Interviewer: How does the starting design sit on its target, a PRC-barrel domain-containing protein from Streptomyces?

The target sequence is: MLFTQAKGRNVIALTTAESLATVTGIAIAPAPARIAAVRVKTRGPGTQVTWNDVHSFGPDAVTVRTPDTIQGDQDTTAPTDKHHDPIGKRLLTETGQNLGSLDDIDFDETTGHIKRLIMAGQDIPGERLLGAGTYAIAVAAP

The starting minibinder, 75 residues long, is: SNLEQAISDTKDLINLNVKNGVLSEKERKALMDQLEAAKKSKASVVRFFTRLLSKIDVPEKLHGTVKFILDVFMQ

Structure prediction before any mutation:
């Protein structure tokens, strides 16, 4: 599924049936190329749900078991602020070529596996992901 | 030279990320050794630097320094 189609989805706790947050972004990681966390907006201090704590990533809502699955940045070692948001970030190849900015991510909503990095000129297979720093996303040569 | 400055700036980025906890001391040593080996050719130093950028935090105020390093290594 395309991540940008999931922005604004409610995050619902199964134990309370309450909407806790809305999806605002993602964090990605390589080896394997995957969604590492779902970034959220809450009324409280919570900023993310790690992928392992996602119960289901559904078409109408993202579900988690309990409200305490939503973590703040200080509660994890992985940075999830806007500077680590991959959407809009420049892609560099290993040869230093700028491929443009990331428009979207096509991922498997069951496993969190990244299928494709969606670019204006071309799509990049997810397995080419080398990592995402604050300056750039790096991809391997084809 | 610009090459010497770009190498020095790259080391400074590595050290900053160790200070901030993004990189470990073990990773610092490995990256410094890899940089010394990589600087022998344009292709290897560009590959090293782009992979480094995928692992580290670069404060926005240092984005210009990163652009300088890339420009020098790609010449």
């Amino acid at each position: 599924m395309l991540f940008t189609q999931a922005k604004g989805r409610n995050v619902i706790a199964l134990t309370t049936a309450e909407s806790l947050a809305t999806v605002t972004g993602i964090a990605i990681a390589p080896a394997p190329a995957r969604i590492a966390a779902v970034r959220v907006k809450t009324r409280g201090p919570g900023t993310q749900v790690t992928w392992n704590d996602v119960h289901s990533f559904g078409p109408d809502a993202v579900t988690v078991r309990t409200p305490d699955t939503i973590q703040g940045d200080q509660d994890t070692t992985a940075p999830t602020d806007k500077h680590h948001d991959p959407i809009g970030k420049r892609l560099l190849t290993e040869t230093g070529q700028n491929l443009g900015s990331l428009d979207d991510i096509d991922f498997d909503e069951t496993t969190g596996h990244i299928k494709r990095l969606i670019m204006a000129g071309q799509d990049i297979p997810g397995e080419r992901l080398l990592g995402a720093g604050t300056y750039a996303i790096a991809v391997a040569a084809p | 030279s610009n090459l010497e400055q770009a190498i020095s700036d790259t080391k400074d980025l590595i050290n900053l990320n160790v200070k901030n906890g993004v990189l470990s001391e073990k990773e610092r040593k490995a990256l410094m050794d890899q940089l010394e080996a990589a600087k022998k050719s344009k292709a290897s130093v560009v590959r090293f630097f782009t992979r480094l950028l995928s692992k580290i935090d670069v404060p926005e105020k240092l984005h210009g320094t990163v652009k300088f390093i890339l420009d020098v290594f790609m010449q």

Designer: All structures and outcomes here are computed, with none measured in an assay. The binder's third helix lies against target residues E94, T95 and L130 to A132. The following loop reaches target H84, T134 and Y135, and the fourth helix meets target Y135 and G96.

Interviewer: Binder S54, in helix 3, rests against target G131 and shares a backbone hydrogen bond with target A132. S54G: keep or toss, on predicted binding?

Designer: Keep; predicted binding improves, and this becomes the reference, the best design so far and the base for further replacements. Glycine retains the backbone bond and gives up the G131 contact. Having no side chain may let the backbones fit together more comfortably.

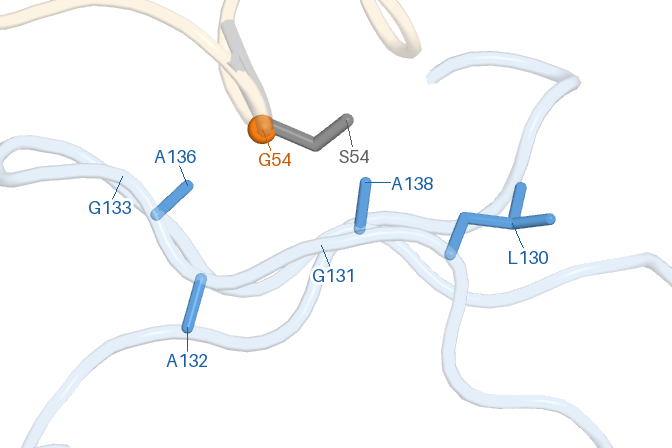
Binder S54G, with the old side chain gray, the new residue orange, and target L130, G131, A132, G133, A136 and A138 blue. The close-ups each come from a single predicted structure, whose polar contacts are dashed; the text counts only contacts that most of the models share.

Interviewer: In helix 4, binder V66 leans on target Y135, while binder L70 grazes target L92 and Y135. With V66S and L70A together, do we lose predicted affinity?

Designer: Yes, predicted affinity falls sharply, so the reference stands. Serine still meets Y135, but alanine has no lasting contact. Binder T50 gains contacts with target T93 and A138, and binder R47 loses its backbone bond to target E94. Reduced hydrophobic packing is a plausible cause, though neither replacement can be singled out.

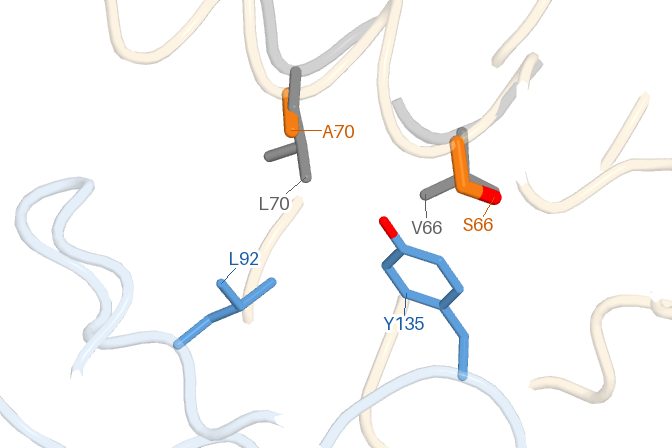
Binder V66S and L70A beside target L92 and Y135.

Interviewer: Binder R47, in helix 3, lies against target E94, making a salt bridge and a backbone hydrogen bond. Is R47V predicted to improve binding, or is it a liability?

Designer: Neither; it's neutral in the prediction, and we stay with the reference. Valine touches E94 without either bond, and binder R51 loses contact with target L130. The salt bridge from position 47 seems dispensable.

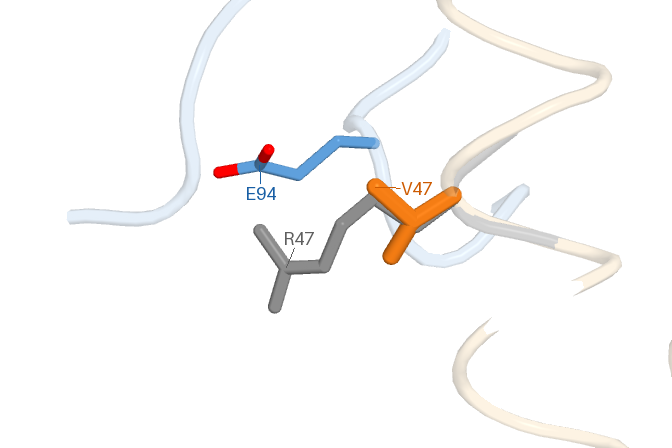
Binder R47V beside target E94.

Interviewer: Binder L70 only brushes target L92 and Y135. Is the L70V design expected to bind more strongly?

Designer: No, it's predicted to be weaker, so leucine stays. Valine grazes only Y135, and binder R47 loses its backbone bond to target E94. Leucine's extra reach may matter despite its light contacts.

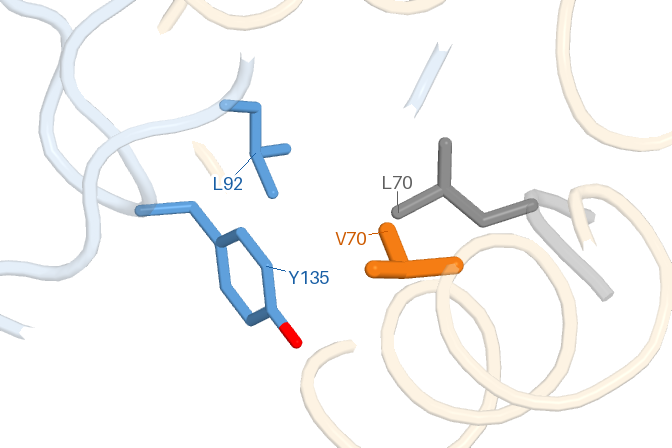
Binder L70V with target L92 and Y135.

Interviewer: Binder R47 pairs with target E94, while D57, in the binder's loop, hydrogen-bonds to target H84 and touches target T134. Is a design with R47K and D57I predicted to bind worse than the reference?

Designer: No, it's predicted to bind better, and both replacements enter the reference. Lysine preserves arginine's interactions with E94. Isoleucine loses the H84 bond but still lies against T134. A nonpolar side chain may suit that spot, although this pair alone can't assign the credit.

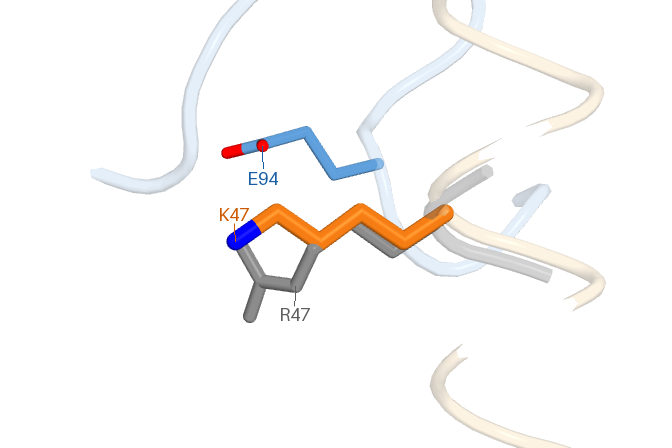
Binder R47K beside target E94.

Interviewer: Binder G21 sits in a loop with no lasting target contact. Do the predictions say keep or toss for G21S?

Designer: Either. Predicted binding is unaffected, and the reference keeps glycine. Serine doesn't engage the target either, which probably explains the tolerance.

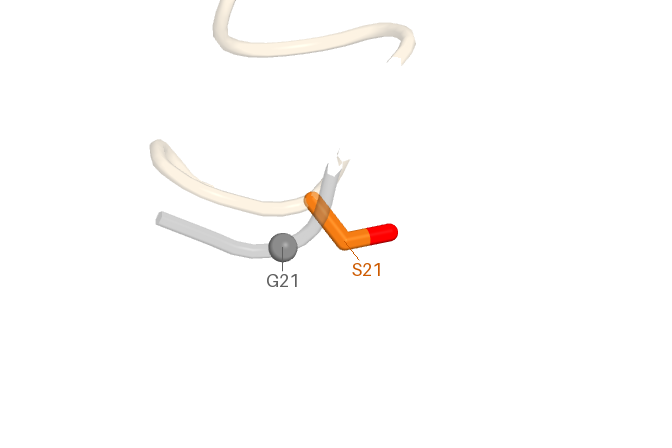
Binder G21S, with no target residue near enough to draw.

Interviewer: Binder G54 now shares backbone hydrogen bonds with target A132 and G133. If we make G54S, do we lose modelled affinity?

Designer: Yes, modelled affinity falls, so glycine stays. Serine keeps both bonds and adds contacts with target G131 and A138. Since both directions favor glycine, those added contacts probably reflect crowding.

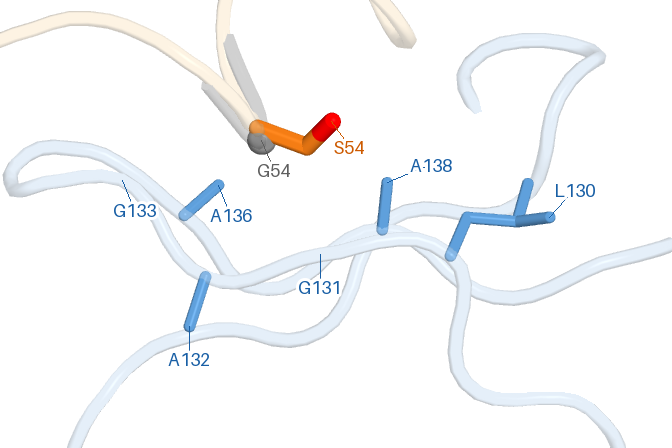
Binder G54S among target L130, G131, A132, G133, A136 and A138.

Interviewer: Binder R51, in helix 3, forms a salt bridge with target E94 and touches target L130. Does R51M improve predicted binding, or is it a liability?

Designer: It's a predicted liability, and we retain arginine. Methionine makes no stable contact, and binder T50 loses its hydrogen bond to the E94 backbone. An uncharged side chain cannot replace the salt bridge, which may also steady neighboring contacts.

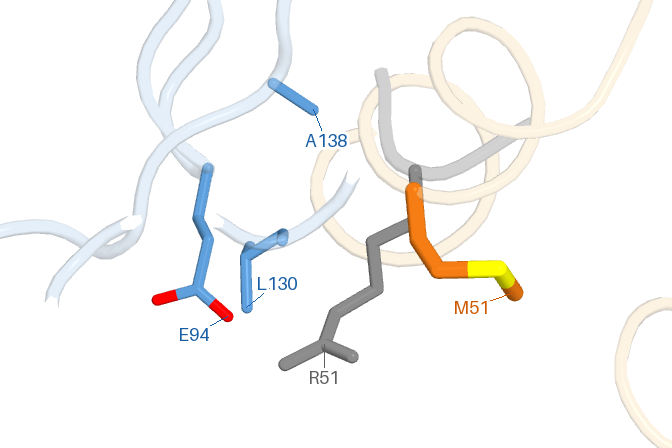
Binder R51M with target E94, L130 and A138.

Interviewer: Binder T50, also in helix 3, makes that bond to target E94's backbone. Is the T50V design a stronger binder in the prediction?

Designer: Yes, it's predicted to be stronger and becomes the reference. Valine nestles against target L92, E94 and A138, although the hydrogen bond goes, as does binder K47's salt bridge. Exchanging a hydroxyl for a methyl preserves size and branching, and probably suits this largely nonpolar patch.

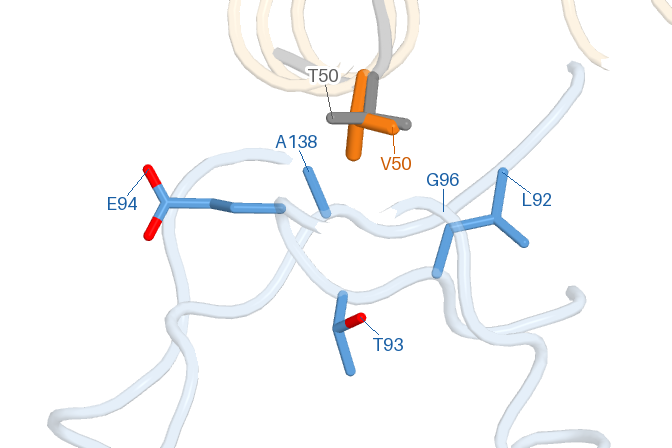
Binder T50V among target L92, T93, E94, G96 and A138.

Interviewer: Binder R51 pairs with target E94, and binder V66 rests on target Y135. With R51N and V66W, is computed binding worse than the reference's?

Designer: Yes, computed binding is far worse, and neither is adopted. No reliable bound arrangement emerges, so there are no new contacts to interpret. The lost charge, tryptophan's bulk or both could be responsible.

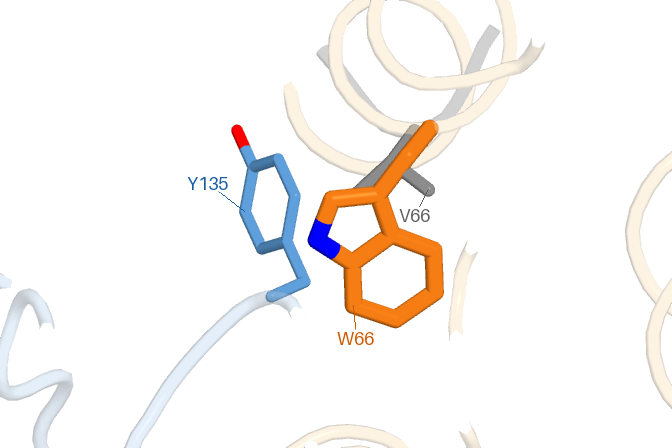
Binder V66W near target Y135, with the variant laid onto the earlier design's pose.

Interviewer: In this reference, binder L70 still skims target L92 and Y135. L70V here: keep or toss?

Designer: Toss; predicted binding worsens. Valine now has no persistent target contact. The same result in two backgrounds suggests that leucine's length, or its greater tendency to form a helix, is useful.

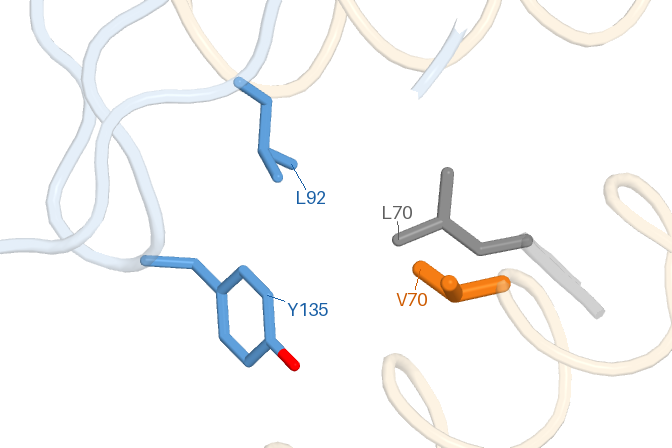
Binder L70V beside target L92 and Y135.

Interviewer: Binder V50 sits against target L92, E94 and A138, while K67, in binder helix 4, just reaches target Y135. Do V50N and K67L together cost predicted affinity?

Designer: Yes, predicted affinity drops steeply, and the reference stands. The binder's placement is too uncertain to read contacts from. Polar asparagine may suit the nonpolar patch poorly, but K67L could contribute too.

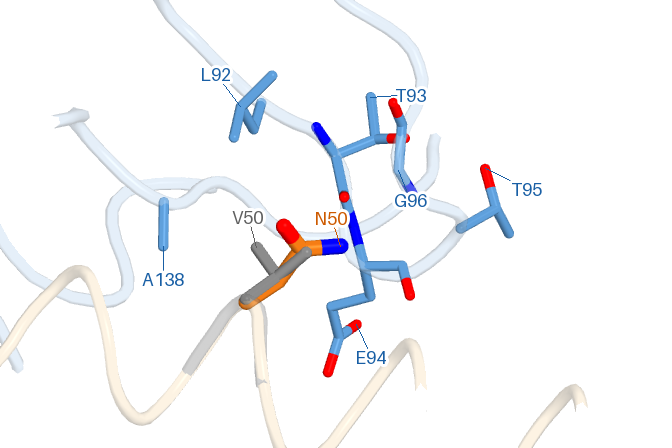
Binder V50N laid onto the earlier design's pose, with target L92 to G96 and A138.

Interviewer: Binder K47 touches target E94 and bonds to its backbone, and binder V50 occupies the patch at target L92 and A138. Do K47R and V50F together improve modelled binding, or are they a liability?

Designer: They're a large predicted liability, so both are left out. Arginine makes a salt bridge to E94 but loses the backbone bond. Phenylalanine meets target L92, E94, T95 and G96 but misses A138, and binder M74 loses contact with G96. The ring may be too big, though this design doesn't isolate it.

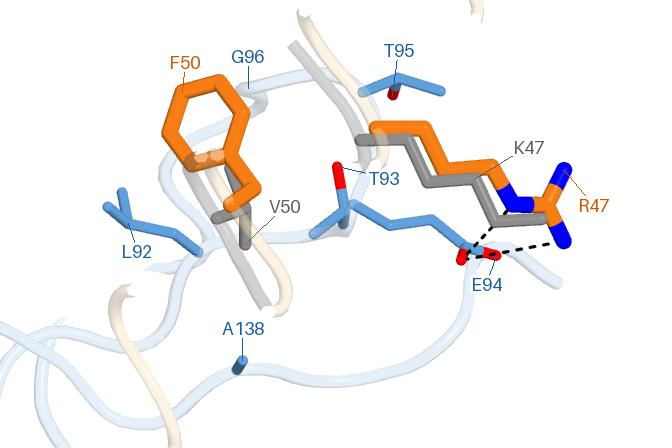
Binder V50F and K47R with target L92 to G96 and A138.

Interviewer: In the binder's loop, I57 now touches target H84 and T134. Is the I57V design predicted to be stronger?

Designer: No, it's expected to bind about as well, and isoleucine remains. Valine touches only T134, suggesting that the H84 contact adds little.

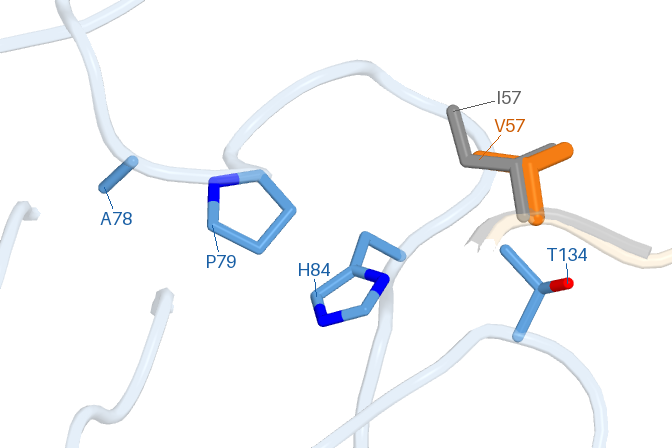
Binder I57V with target A78, P79, H84 and T134.

Interviewer: Binder L31, in helix 2, has no regular contact with the target. Is L31I worse than the reference in predicted binding?

Designer: No, the predictions are comparable, and leucine stays. Isoleucine is likewise off the interface, where such a similar side chain probably changes little.

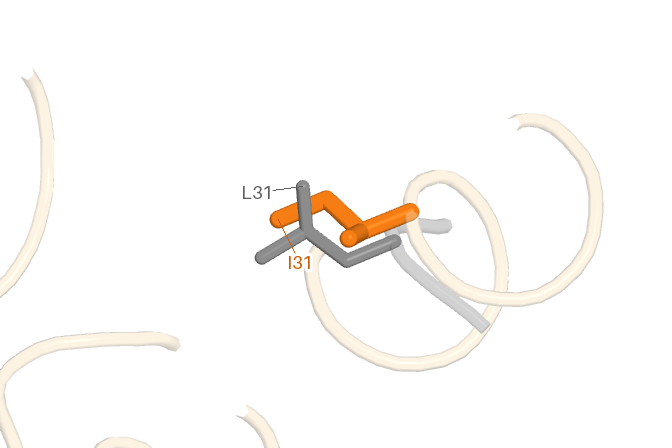
Binder L31I, with no target residue close enough to show.

Interviewer: Binder V66 rests against target Y135. V66K alone: keep or toss?

Designer: Toss; predicted binding worsens greatly. Lysine still touches Y135, so the contacts alone don't explain it. A long, charged side chain may be costly where valine offers the ring a compact, nonpolar surface.

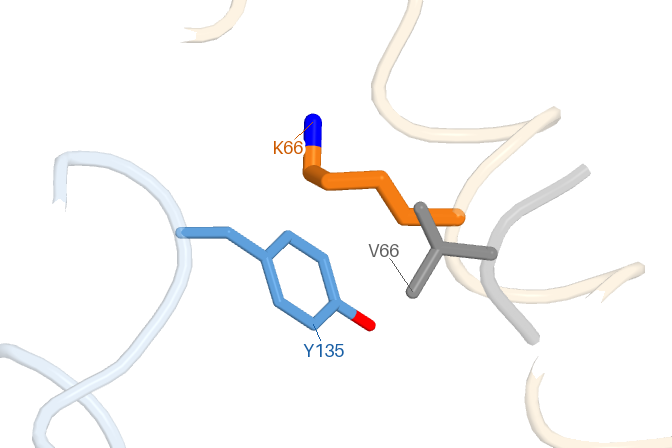
Binder V66K beside target Y135.

Interviewer: Binder K47 lies against target E94 with a backbone hydrogen bond. If we make K47R alone, do we lose predicted affinity?

Designer: No, predicted affinity is kept, and the reference retains lysine. Arginine makes the same contacts. This points to phenylalanine as the problem in the K47R and V50F design. It also hints that D57I drives the gain seen alongside R47K, though that background differs.

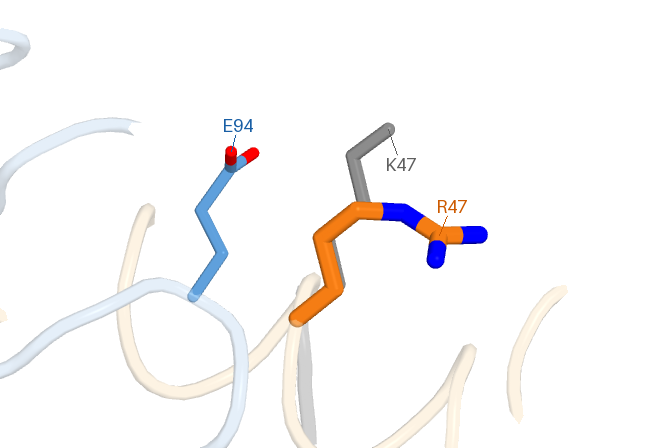
Binder K47R beside target E94.

Interviewer: Binder M74, near the end of helix 4, touches target G96. Does M74K improve computed binding, or is it a liability?

Designer: Neither; it's predicted to be neutral, so methionine stays. Lysine keeps the contact and adds a hydrogen bond to G96's backbone, perhaps gaining little over bonding to water.

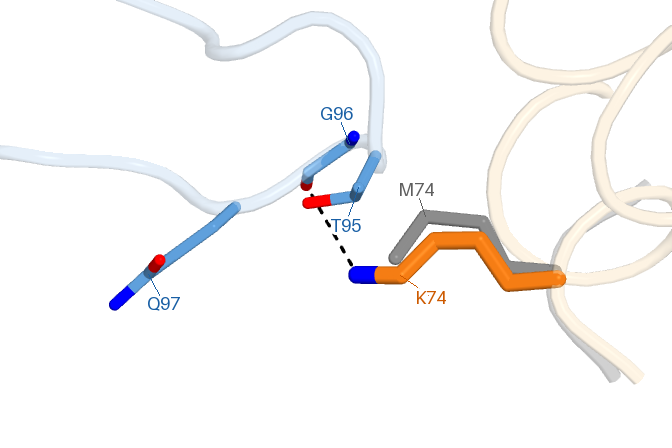
Binder M74K with target T95, G96 and Q97.

Interviewer: Which design comes out best overall?

Designer: The one carrying R47K, T50V, S54G and D57I. It is predicted to bind far better than the start, with a confidently modelled interface.

Its sequence is: SNLEQAISDTKDLINLNVKNGVLSEKERKALMDQLEAAKKSKASVVKFFVRLLGKIIVPEKLHGTVKFILDVFMQ

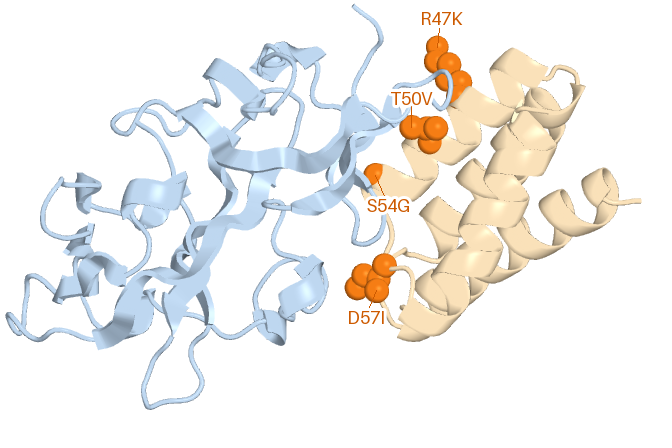
The whole final complex, with the target pale blue, the binder pale orange and side chains that differ from the start as orange spheres.

Interviewer: What does this target want from a binder?

Designer: In binder helix 3, the predictions favor a compact, nonpolar valine at 50 against target L92 and A138, arginine at 51 to pair with target E94, and glycine at 54, where the backbone bonds to target A132 and G133. Binder position 47 is more permissive, accepting lysine, arginine or, in an earlier background, valine.

The binder's loop bonds to target T134 through the backbone at I56 and V58, and either isoleucine or valine serves at 57. Target Y135 is surrounded by binder L53, V58, H63 and V66. Of those, only 66 is varied here, and valine is favored, with leucine nearby at 70. Binder positions 21, 31 and 74 tolerate the replacements tried.

The predictions argue against serine at binder position 54, an aromatic ring at 50, losing the charge at 51, lysine at 66 and a shorter side chain at 70. Overall, they favor side chains whose size and polarity fit the site over those that simply add a contact or hydrogen bond.